# Side-chain replacements in an antibody against a FeoA-like protein

The target was a ferrous iron transporter FeoA-like domain-containing protein from a Planctomycetota bacterium, possibly a single domain of it.

Target sequence: MSPSEPSLATLALNHRGIVREVVGNGAAADRLRELGLTRGTSVELLRQAPFGGPMIFSLRGYQLCLRPTEAAKVLVGLSTSPQ

Starting antibody Fv: VH: EVQLVQSGAEVKKPGASVKVSCKASGYTIKDYLHYWVRQAPGQGLEWIGEIFPLDNDINFNEKFKSRATLTVDTSTSTAYLELSSLRSEDTAVYYCARSDDDGYWGQGTLVTVSS VL: DIQMTQSPSSLSASVGDRVTITCKASQNVLGYLAWFQQKPGKAPKGLIYSISNLQSGVPSRFSGSGSGTDFTLTISSLQPEDFATYYCQQSYDDPWTFGQGTKVEIK

Predicted complex (target, then binder):
């Protein structure tokens, strides 16, 4: 089932998302915001290991490794393919 | 060509430790996540943990966390799994694997724990 | 831990048969689902990643489908070299977990 707010965890390789929000109010969510995952930030998925491993994202010239469960907390808007 | 070659079979007594090596060739070992899986005789696959040397990121299955050590020696291009306080149920084939687009695996190392 | 449950545990089929193997996750794995093939005495080999993407070099008779918690591996026309044990695996959350395996025997 995909009720499906898009997140960084569901972003396709080499596609961009625009951050809408980081879900949650705990230390993990605060850390994601401190890493620059804030509303309006453009984020691109650069690498995803097909059989498991961290995802590597690009934002504003920096690279960031996130585990899938971390990436799932970062909701994104549909930025490039509305139709 | 990318290759992962593991050390040879080992026989250990309960309470001992074992250190399995996984020599990588054809790539820069620190740039890739490596993980370890074991398979007891006639059983399925069990994930032990992973190491990503570039970020110094090491994660373990909680089952092994107190007894397992993962390291990478970049000067010899070798990943290591060390498992201490061995028991007979640790008898298994231990595999190293590189997680990437092609999914390379070592050939496996049989560790037998018997009194 | 996310539990992965495969069905059936084993099956026998003839060359040319269509074979399906199912895998259920105890929670949504957001598409972080892979299938592996293991022949006796060999390391596992990756077949399919992200539910349905064929690994390079894998024959097109293999396909994957599913979503959320329910996944299927299909072999459209079984060949003699497909005798193996098949595992599903999730890589969404640590520890990564495998199904218990499905042994496929060719009559």
């Amino acid at each position: 089932m995909s009720p499906s707010e898009p997140s960084l965890a569901t972003l396709a390789l080499n596609h961009r998302g625009i951050v809408r929000e980081v879900v949650g109010n705990g230390a993990a969510a605060d850390r994601l915001r401190e890493l620059g995952l804030t509303r309006g930030t453009s984020v691109e998925l650069l690498r995803q290991a097909p059989f498991g491993g961290p995802m590597i994202f690009s934002l504003r010239g920096y690279q960031l490794c996130l585990r899938p469960t971390e990436a799932a907390k970062v909701l994104v808007g549909l930025s490039t393919s509305p139709q | 060509e990318v290759q992962l070659v593991q050390s040879g079979a080992e026989v250990k007594k309960p309470g001992a430790s074992v250190k399995v090596s996984c020599k990588a060739s054809g790539y820069t070992i620190k740039d890739y996540l490596h993980y370890w899986v074991r398979q007891a005789p006639g059983q399925g696959l069990e994930w032990i943990g992973e190491i990503f040397p570039l970020d110094n990121d090491i994660n373990f299955n909680e089952k092994f966390k107190s007894r397992a050590t993962l390291t990478v020696d970049t000067s010899t291009s070798t990943a290591y799994l060390e498992l201490s306080s061995l028991r007979s149920e640790d008898t298994a084939v231990y595999y190293c694997a590189r997680s990437d687009d092609d999914g390379y695996w070592g050939q496996g190392t049989l560790v037998t724990v018997s009194s | 831990d996310i539990q992965m449950t495969q069905s059936p545990s084993s099956l026998s089929a003839s060359v040319g048969d269509r074979v399906t193997i199912t895998c259920k996750a105890s929670q949504n794995v957001l598409g972080y689902l892979a299938w592996f093939q293991q022949k006796p005495g060999k390391a596992p080999k990756g077949l399919i990643y992200s539910i349905s993407n064929l690994q390079s070099g894998v024959p097109s008779r293999f396909s994957g489908s599913g979503s959320g918690t329910d996944f299927t591996l299909t072999i459209s026309s079984l060949q003699p070299e497909d005798f193996a044990t098949y595992y599903c695996q999730q890589s969404y959350d640590d520890p990564w977990t495998f199904g218990q395996g499905t042994k496929v025997e060719i009559k």

The site centred on a loop running from Gln48 to Pro54, which includes Pro50, Phe51, Gly52 and Gly53. Around it lay strand residues such as Met55, the loop residue Arg67, and the helical residues Ala9, Pro68, Thr69 and Ala72.

Antibody residues carry the prefix H: (heavy chain) or L: (light chain), target residues have no prefix, and numbering is sequential along each chain. All structures and binding outcomes here were predicted by computation, and none came from an experiment. Each design was made from, and compared with, the best one so far, called the reference.

## Design 1: H:Phe52Tyr

In CDR-H2 of the starting antibody, H:Phe52 rested against Pro54. Adding a hydroxyl left predicted affinity about the same, and the reference was kept. The tyrosine only grazed Arg47 and Pro54, and its hydroxyl found no steady hydrogen-bond partner, which may explain the lack of gain.

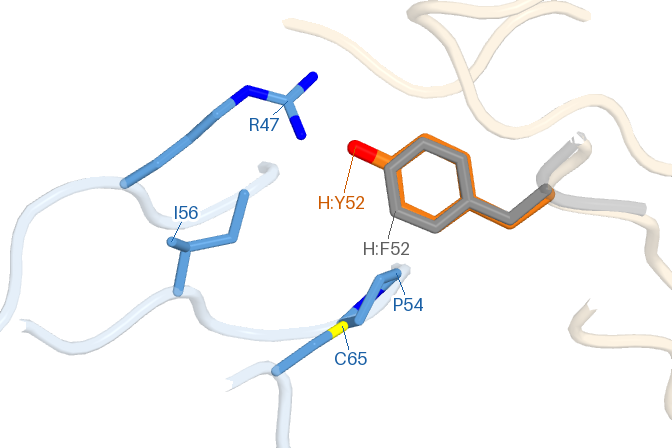
H:Phe52Tyr near Arg47, Pro54, Ile56 and Cys65, with the old side chain gray, the new one orange and target residues blue. Dashes in these pictures mark polar contacts in a single prediction; the text counts only contacts that most of the models share.

## Design 2: L:Tyr32Ser

L:Tyr32, in CDR-L1, hydrogen-bonded to the Ala9 backbone and lay against Met55 and Pro68. With serine there, the design ranked far lower, and the complex could not be modelled reliably. Serine retains a hydroxyl but is probably too short to reach Ala9 or cover the nonpolar surface beside it.

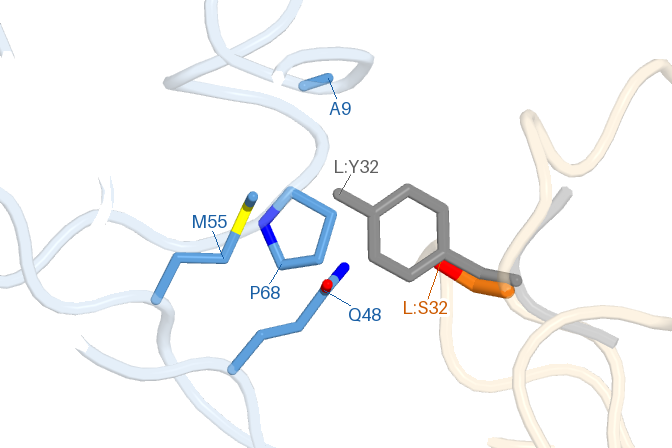
L:Tyr32Ser laid onto the reference pose, with Ala9, Gln48, Met55 and Pro68.

## Design 3: L:Tyr32Trp

The same tyrosine, spanning Ala9, Met55 and Pro68, was exchanged for tryptophan. The ranking hardly moved, so the reference stayed. Tryptophan preserved those contacts, including the backbone hydrogen bond, and also met Gln48; elsewhere, H:Asp57 gained a salt bridge with Arg67. An aromatic ring bearing a hydrogen-bond donor appeared to suit this position in either form.

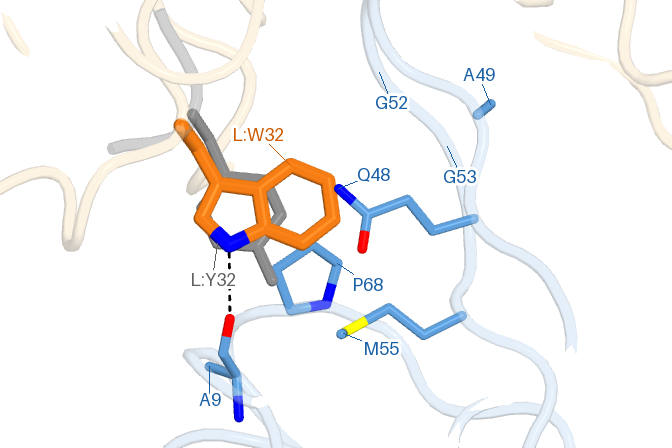
L:Tyr32Trp among Ala9, Gln48, Gly52, Met55 and Pro68.

## Design 4: H:Tyr32Asn/H:Ser99Leu/L:Ala34Glu/L:Ser91Asn

H:Tyr32 had no steady target contact, while H:Ser99 in CDR-H3 hydrogen-bonded to the Gly52 backbone. L:Ala34 sat against Phe51, and L:Ser91 brushed Phe51, Gly52 and Pro68. Predicted affinity decreased sharply, and no dependable pose emerged. Leucine cannot form the serine's side-chain hydrogen bond, and glutamate would put a charge beside Phe51, but neither effect was isolated.

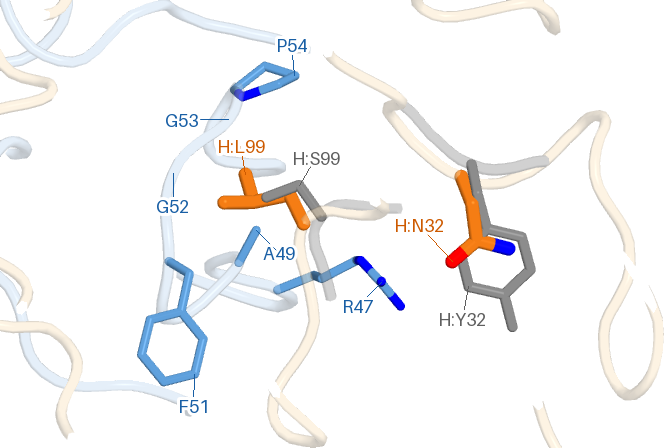
H:Ser99Leu and H:Tyr32Asn laid onto the reference pose, with Arg47, Phe51, Gly52 and Pro54.

## Design 5: H:Tyr32Gly/H:Asp55Glu/H:Ser99Leu/L:Tyr92Asn

This set again replaced the noncontacting H:Tyr32 and the Gly52 partner H:Ser99. It also changed H:Asp55, which skimmed Cys65, and L:Tyr92 in CDR-L3, which covered Pro68, Thr69 and Ala72. The design ranked far below the reference, with its placement uncertain. Losing the loop hydrogen bond, the ring against the helix, or both could have been responsible.

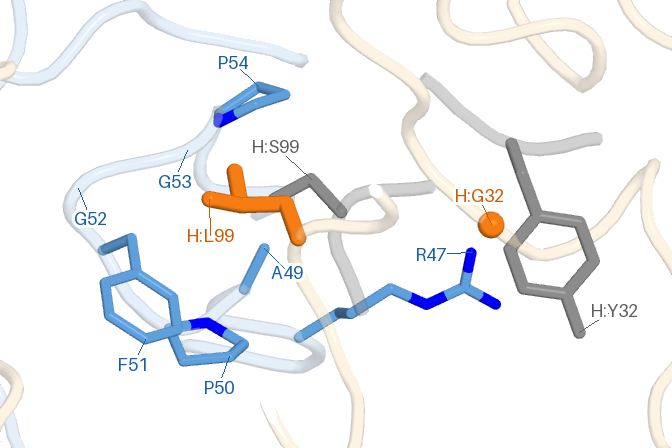
H:Ser99Leu and H:Tyr32Gly near Arg47, Pro50, Phe51, Gly52 and Pro54.

## Design 6: L:Trp96Asn

The indole of L:Trp96, in CDR-L3, lay over Gly52 and Gly53. Replacing it with asparagine decreased predicted affinity and left the binding mode unresolved. Glycines expose their backbone to a broad, flat ring, and a small amide probably could not supply the same cover.

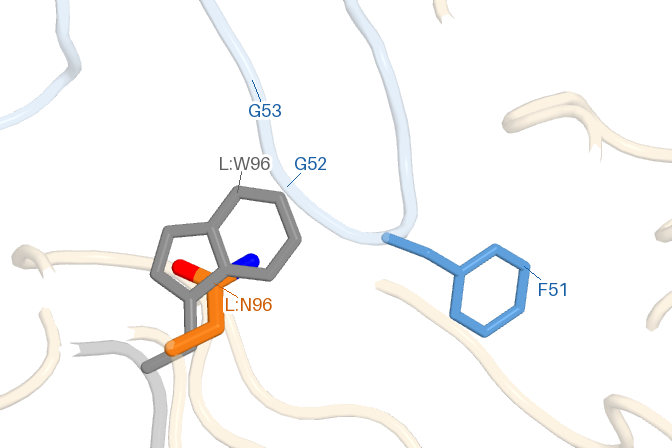
L:Trp96Asn beside Phe51, Gly52 and Gly53.

## Design 7: L:Tyr92Lys

L:Tyr92, lying along Pro68, Thr69 and Ala72, became lysine. A large decrease in predicted affinity followed, without a trustworthy model of the complex. These helical residues offer a mostly nonpolar surface and no negative charge, so a flexible cation was plausibly a poor substitute for a ring.

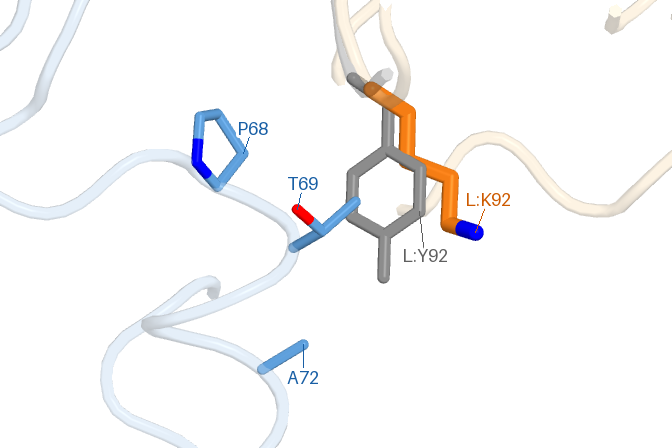
L:Tyr92Lys laid onto the reference pose, with Pro68, Thr69 and Ala72.

## Design 8: L:Tyr49Leu

The framework residue L:Tyr49 leaned on Pro50 and Phe51. The leucine design ranked far lower and could not be placed with confidence. Leucine is also hydrophobic, so its branched shape may have fitted the loop poorly, although the contacts did not establish a cause.

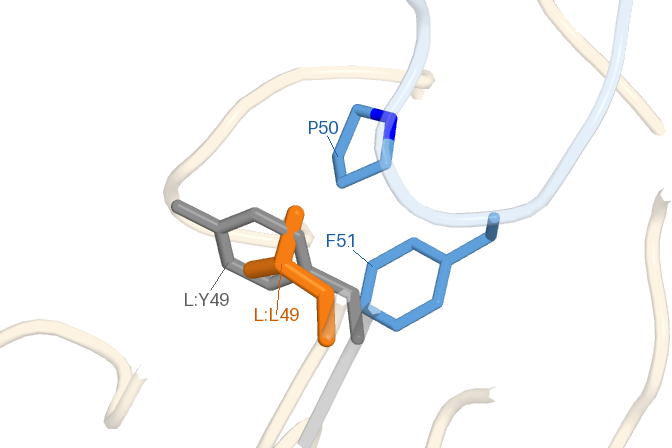
L:Tyr49Leu next to Pro50 and Phe51.

## Design 9: L:Tyr92Trp

Here tryptophan took the place of L:Tyr92 against Pro68, Thr69 and Ala72. Predicted affinity decreased greatly, and the pose was unreliable. Aromatic character alone was apparently insufficient, perhaps because the wider indole could not sit where the tyrosine had.

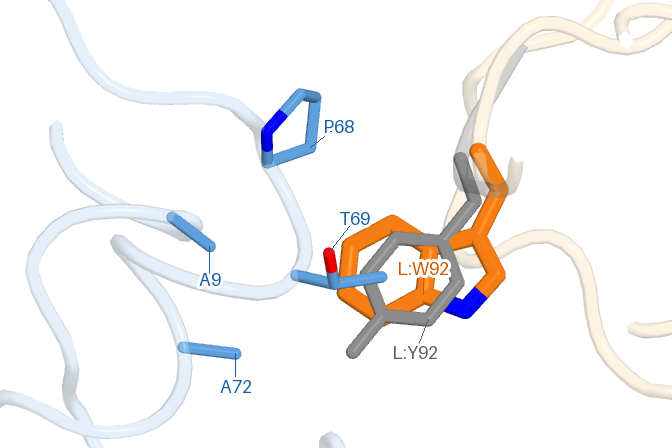
L:Tyr92Trp with Ala9, Pro68, Thr69 and Ala72.

## Design 10: H:Ser99Thr/L:Tyr32Glu/L:Tyr49Trp/L:Ser50Leu

H:Ser99 bonded to Gly52, and L:Tyr32 engaged Ala9, Met55 and Pro68. L:Tyr49 contacted Pro50 and Phe51, while L:Ser50 lightly met Pro50. Together the replacements ranked far lower and gave no settled binding mode. Removing the L:Tyr32 ring was a plausible cause, given design 2, but extra bulk around the loop could also have contributed.

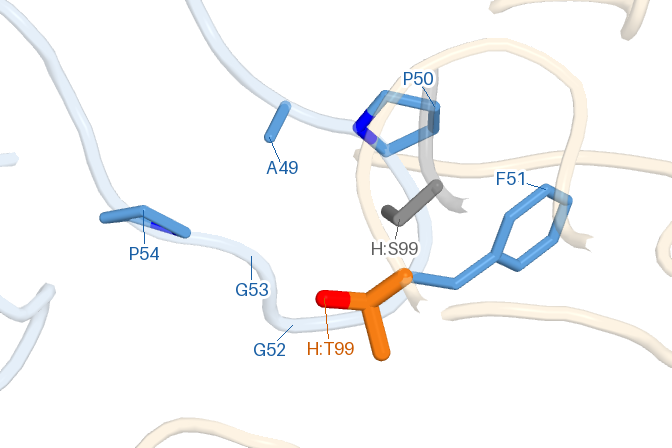
H:Ser99Thr beside the target loop from Ala49 to Pro54.

## Design 11: L:Tyr92Met

Methionine offered a flexible, nonpolar alternative to L:Tyr92 on the Pro68, Thr69 and Ala72 patch. It ranked lower, though by less than lysine or tryptophan had, and its pose was also uncertain. Taken together, the three replacements suggested that the helix favored tyrosine's particular size and shape over hydrophobicity in general.

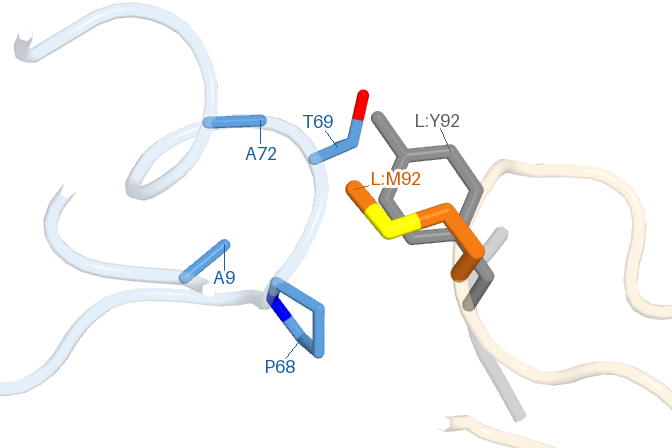
L:Tyr92Met near Ala9, Pro68, Thr69 and Ala72.

## Design 12: H:Gly103Leu/L:Leu30Arg/L:Tyr49Asn/L:Ser50Gly

H:Gly103 made no lasting target contact, and L:Leu30 only brushed Ala9 and Ala72. L:Tyr49 lay against Pro50 and Phe51, with L:Ser50 at the edge of Pro50. Predicted affinity decreased steeply, and no reliable complex was obtained. Changes to and from glycine may have disturbed the antibody's loops, but the loss could not be assigned to any one replacement.

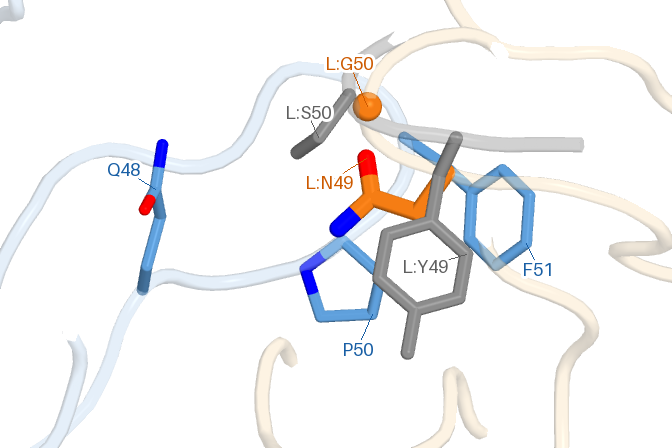
L:Tyr49Asn and L:Ser50Gly with Gln48, Pro50 and Phe51.

## Design 13: H:Ser99Asn

H:Ser99, whose contact was a hydrogen bond to the Gly52 backbone, was changed to asparagine. This design ranked far higher and became the reference. H:Asn99 hydrogen-bonded to the backbones of both Phe51 and Gly52 and nestled against Ala49 and Phe51. An amide reaches farther than a serine hydroxyl and has separate donor and acceptor groups, which probably suited the exposed backbone of this loop.

CDR-H2 contacts shifted too, and may have shared in the gain. H:Glu50 formed a salt bridge with Arg67, while H:Asp55 formed one with Arg47 and contacted Ile56. H:Phe52 lost its packing with Pro54, and H:Asn59 its hydrogen bond to Arg67.

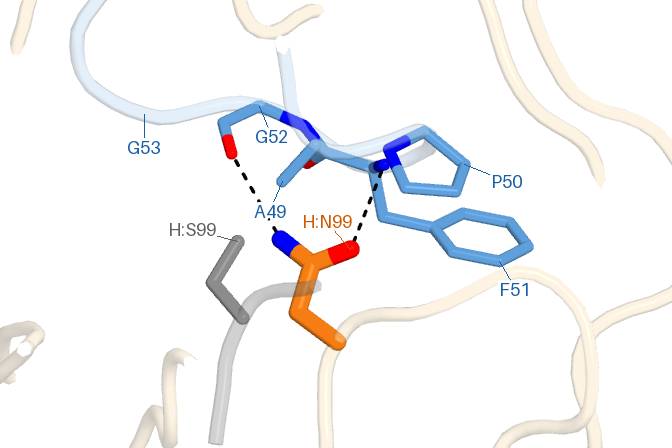
H:Ser99Asn with Ala49, Pro50, Phe51, Gly52 and Gly53.

## Design 14: L:Tyr32Phe

In the new reference, L:Tyr32 hydrogen-bonded to Gln48 and the Ala9 backbone, and its ring contacted Ala9, Met55 and Pro68. Removing the hydroxyl decreased predicted affinity, so the change was dropped. Phenylalanine kept the packing but lost the hydrogen bonds, suggesting that they were useful in this background.

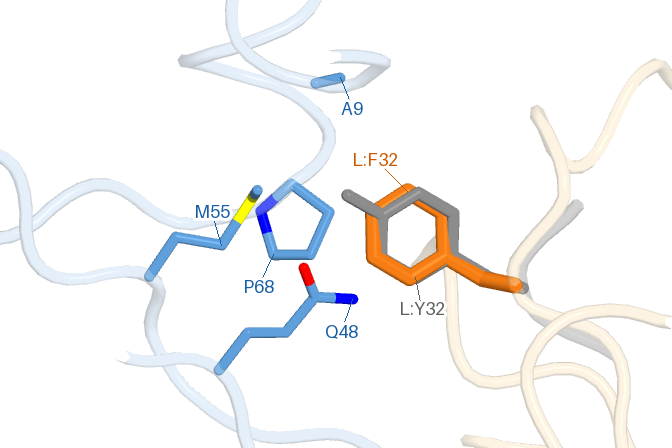
L:Tyr32Phe among Ala9, Gln48, Met55 and Pro68.

## Design 15: H:Glu50Pro/H:Asn59Tyr/L:Tyr32Glu/L:Asp94Glu

H:Glu50 and L:Asp94 formed salt bridges with Arg67, and H:Asn59 rested against it. L:Tyr32 held its contacts with Ala9, Gln48, Met55 and Pro68. The combination ranked far lower, with no credible pose. It removed an acidic partner of Arg67, altered that residue's other neighbours and put a charge in place of a ring, any of which might have mattered.

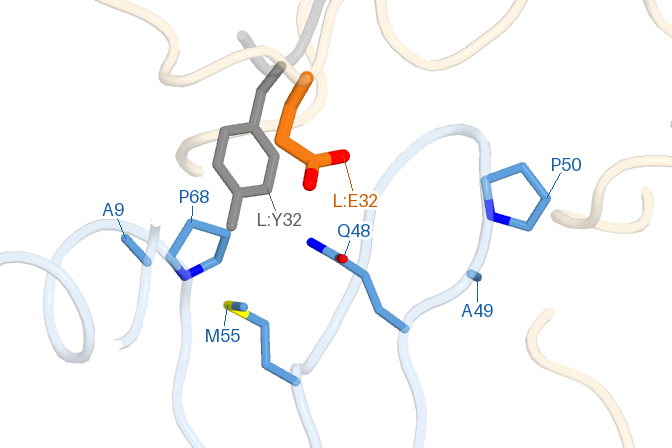
L:Tyr32Glu laid onto the reference pose, with Ala9, Gln48, Met55 and Pro68.

## Design 16: H:Asp101Glu

H:Asp101, in CDR-H3, made only glancing contact with Pro50. Lengthening it to glutamate left predicted affinity essentially unchanged, and the reference was retained. The contact remained marginal, as might be expected for a conservative change at the rim of an interface.

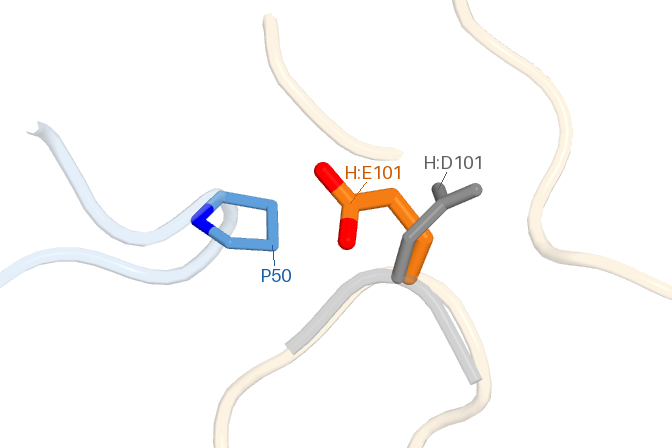
H:Asp101Glu near Pro50.

## Design 17: L:Tyr49Ala

L:Tyr49, the framework neighbour of Pro50 and Phe51, was cut back to alanine. Predicted affinity increased, and this design became the reference. Alanine still contacted both residues, so the ring was not needed to reach them. A methyl group may have left the loop room that tyrosine and branched leucine did not. However, leucine had been tried before H:Asn99 was present, so the two results were not directly comparable.

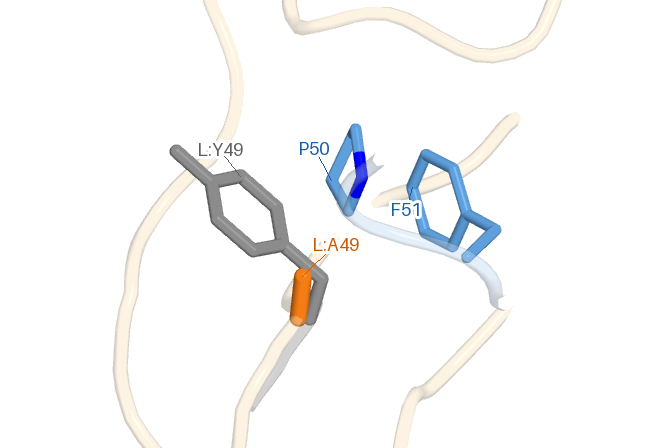
L:Tyr49Ala beside Pro50 and Phe51.

## Design 18: H:Asp55Phe/H:Asp57Thr/H:Asp101Glu/L:Tyr32Phe

H:Asp55 formed a salt bridge with Arg47 and touched Ile56, while H:Asp57 formed one with Arg67 and touched Pro54. H:Asp101 grazed Pro50. L:Tyr32 hydrogen-bonded to Ala9 and Gln48 and lay against Ala9 and Pro68. The design ranked higher, and all four replacements were carried forward.

H:Phe55 spread over Arg47, Ile56 and Cys65, and H:Thr57 also met Cys65. H:Glu101 stayed peripheral, and L:Phe32 contacted Ala9, Met55 and Pro68 without hydrogen bonds. In an earlier background, H:Asp101Glu alone had been neutral and L:Tyr32Phe alone unfavorable. Nonpolar packing by CDR-H2 was therefore a plausible source of the gain, despite the lost salt bridges, but neither of its replacements was tested separately.

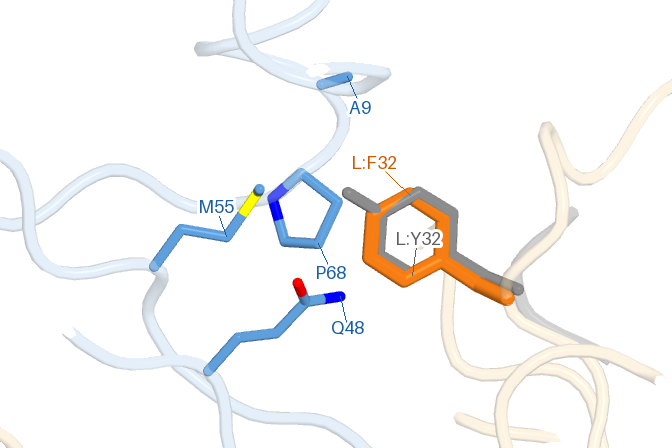
L:Tyr32Phe with Ala9, Gln48, Met55 and Pro68.

## The resulting antibody

Design 18 was the best overall. It carried H:Asp55Phe/H:Asp57Thr/H:Ser99Asn/H:Asp101Glu/L:Tyr32Phe/L:Tyr49Ala, ranked far higher than the start and had a confidently predicted interface.

Final sequence: VH: EVQLVQSGAEVKKPGASVKVSCKASGYTIKDYLHYWVRQAPGQGLEWIGEIFPLFNTINFNEKFKSRATLTVDTSTSTAYLELSSLRSEDTAVYYCARNDEDGYWGQGTLVTVSS VL: DIQMTQSPSSLSASVGDRVTITCKASQNVLGFLAWFQQKPGKAPKGLIASISNLQSGVPSRFSGSGSGTDFTLTISSLQPEDFATYYCQQSYDDPWTFGQGTKVEIK

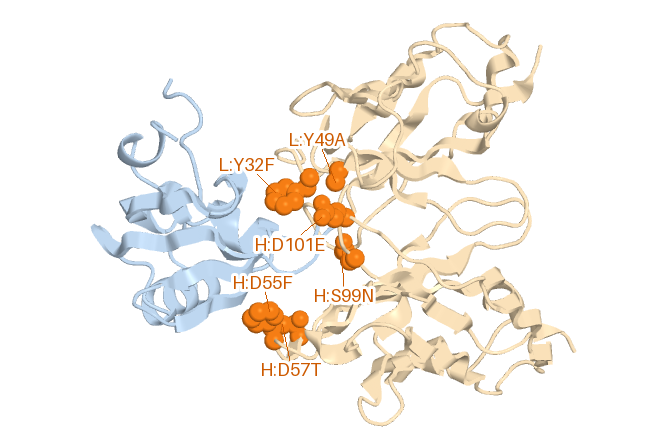
The whole final complex, with the target pale blue, the antibody pale orange and side chains that differ from the start as orange spheres.

## What this target wants from a binder

The predictions favored a binder that enclosed the loop around Phe51 and satisfied its backbone. H:Asn99 supplied hydrogen bonds to Phe51 and Gly52, joined by L:Gln89 at Phe51. L:Ala34, L:Phe36, L:Gln55 and L:Trp96 surrounded the Phe51 ring, and H:Leu33 met Pro54. The broad indole of L:Trp96 was preferred to asparagine, whereas a small alanine improved on L:Tyr49.

Beside the loop, the models favored aromatic cover. The helix at Pro68, Thr69 and Ala72 preferred L:Tyr92 to every alternative tried. The patch formed by Ala9, Met55 and Pro68 suited a ring such as L:Tyr32, best with a hydrogen-bond donor when changed alone, although the final design carried phenylalanine. Arg67 kept acidic partners in H:Glu50 and L:Asp94. The strand surface at Arg47, Ile56 and Cys65 accepted H:Phe55 and H:Thr57, on the evidence of a combined change.

The predictions argued against shrinking L:Tyr32 or L:Trp96 to small polar residues, replacing L:Tyr92, or putting leucine in place of L:Tyr49. They also counselled caution with several simultaneous changes around the central loop, where a close fit appeared to matter more than added bulk.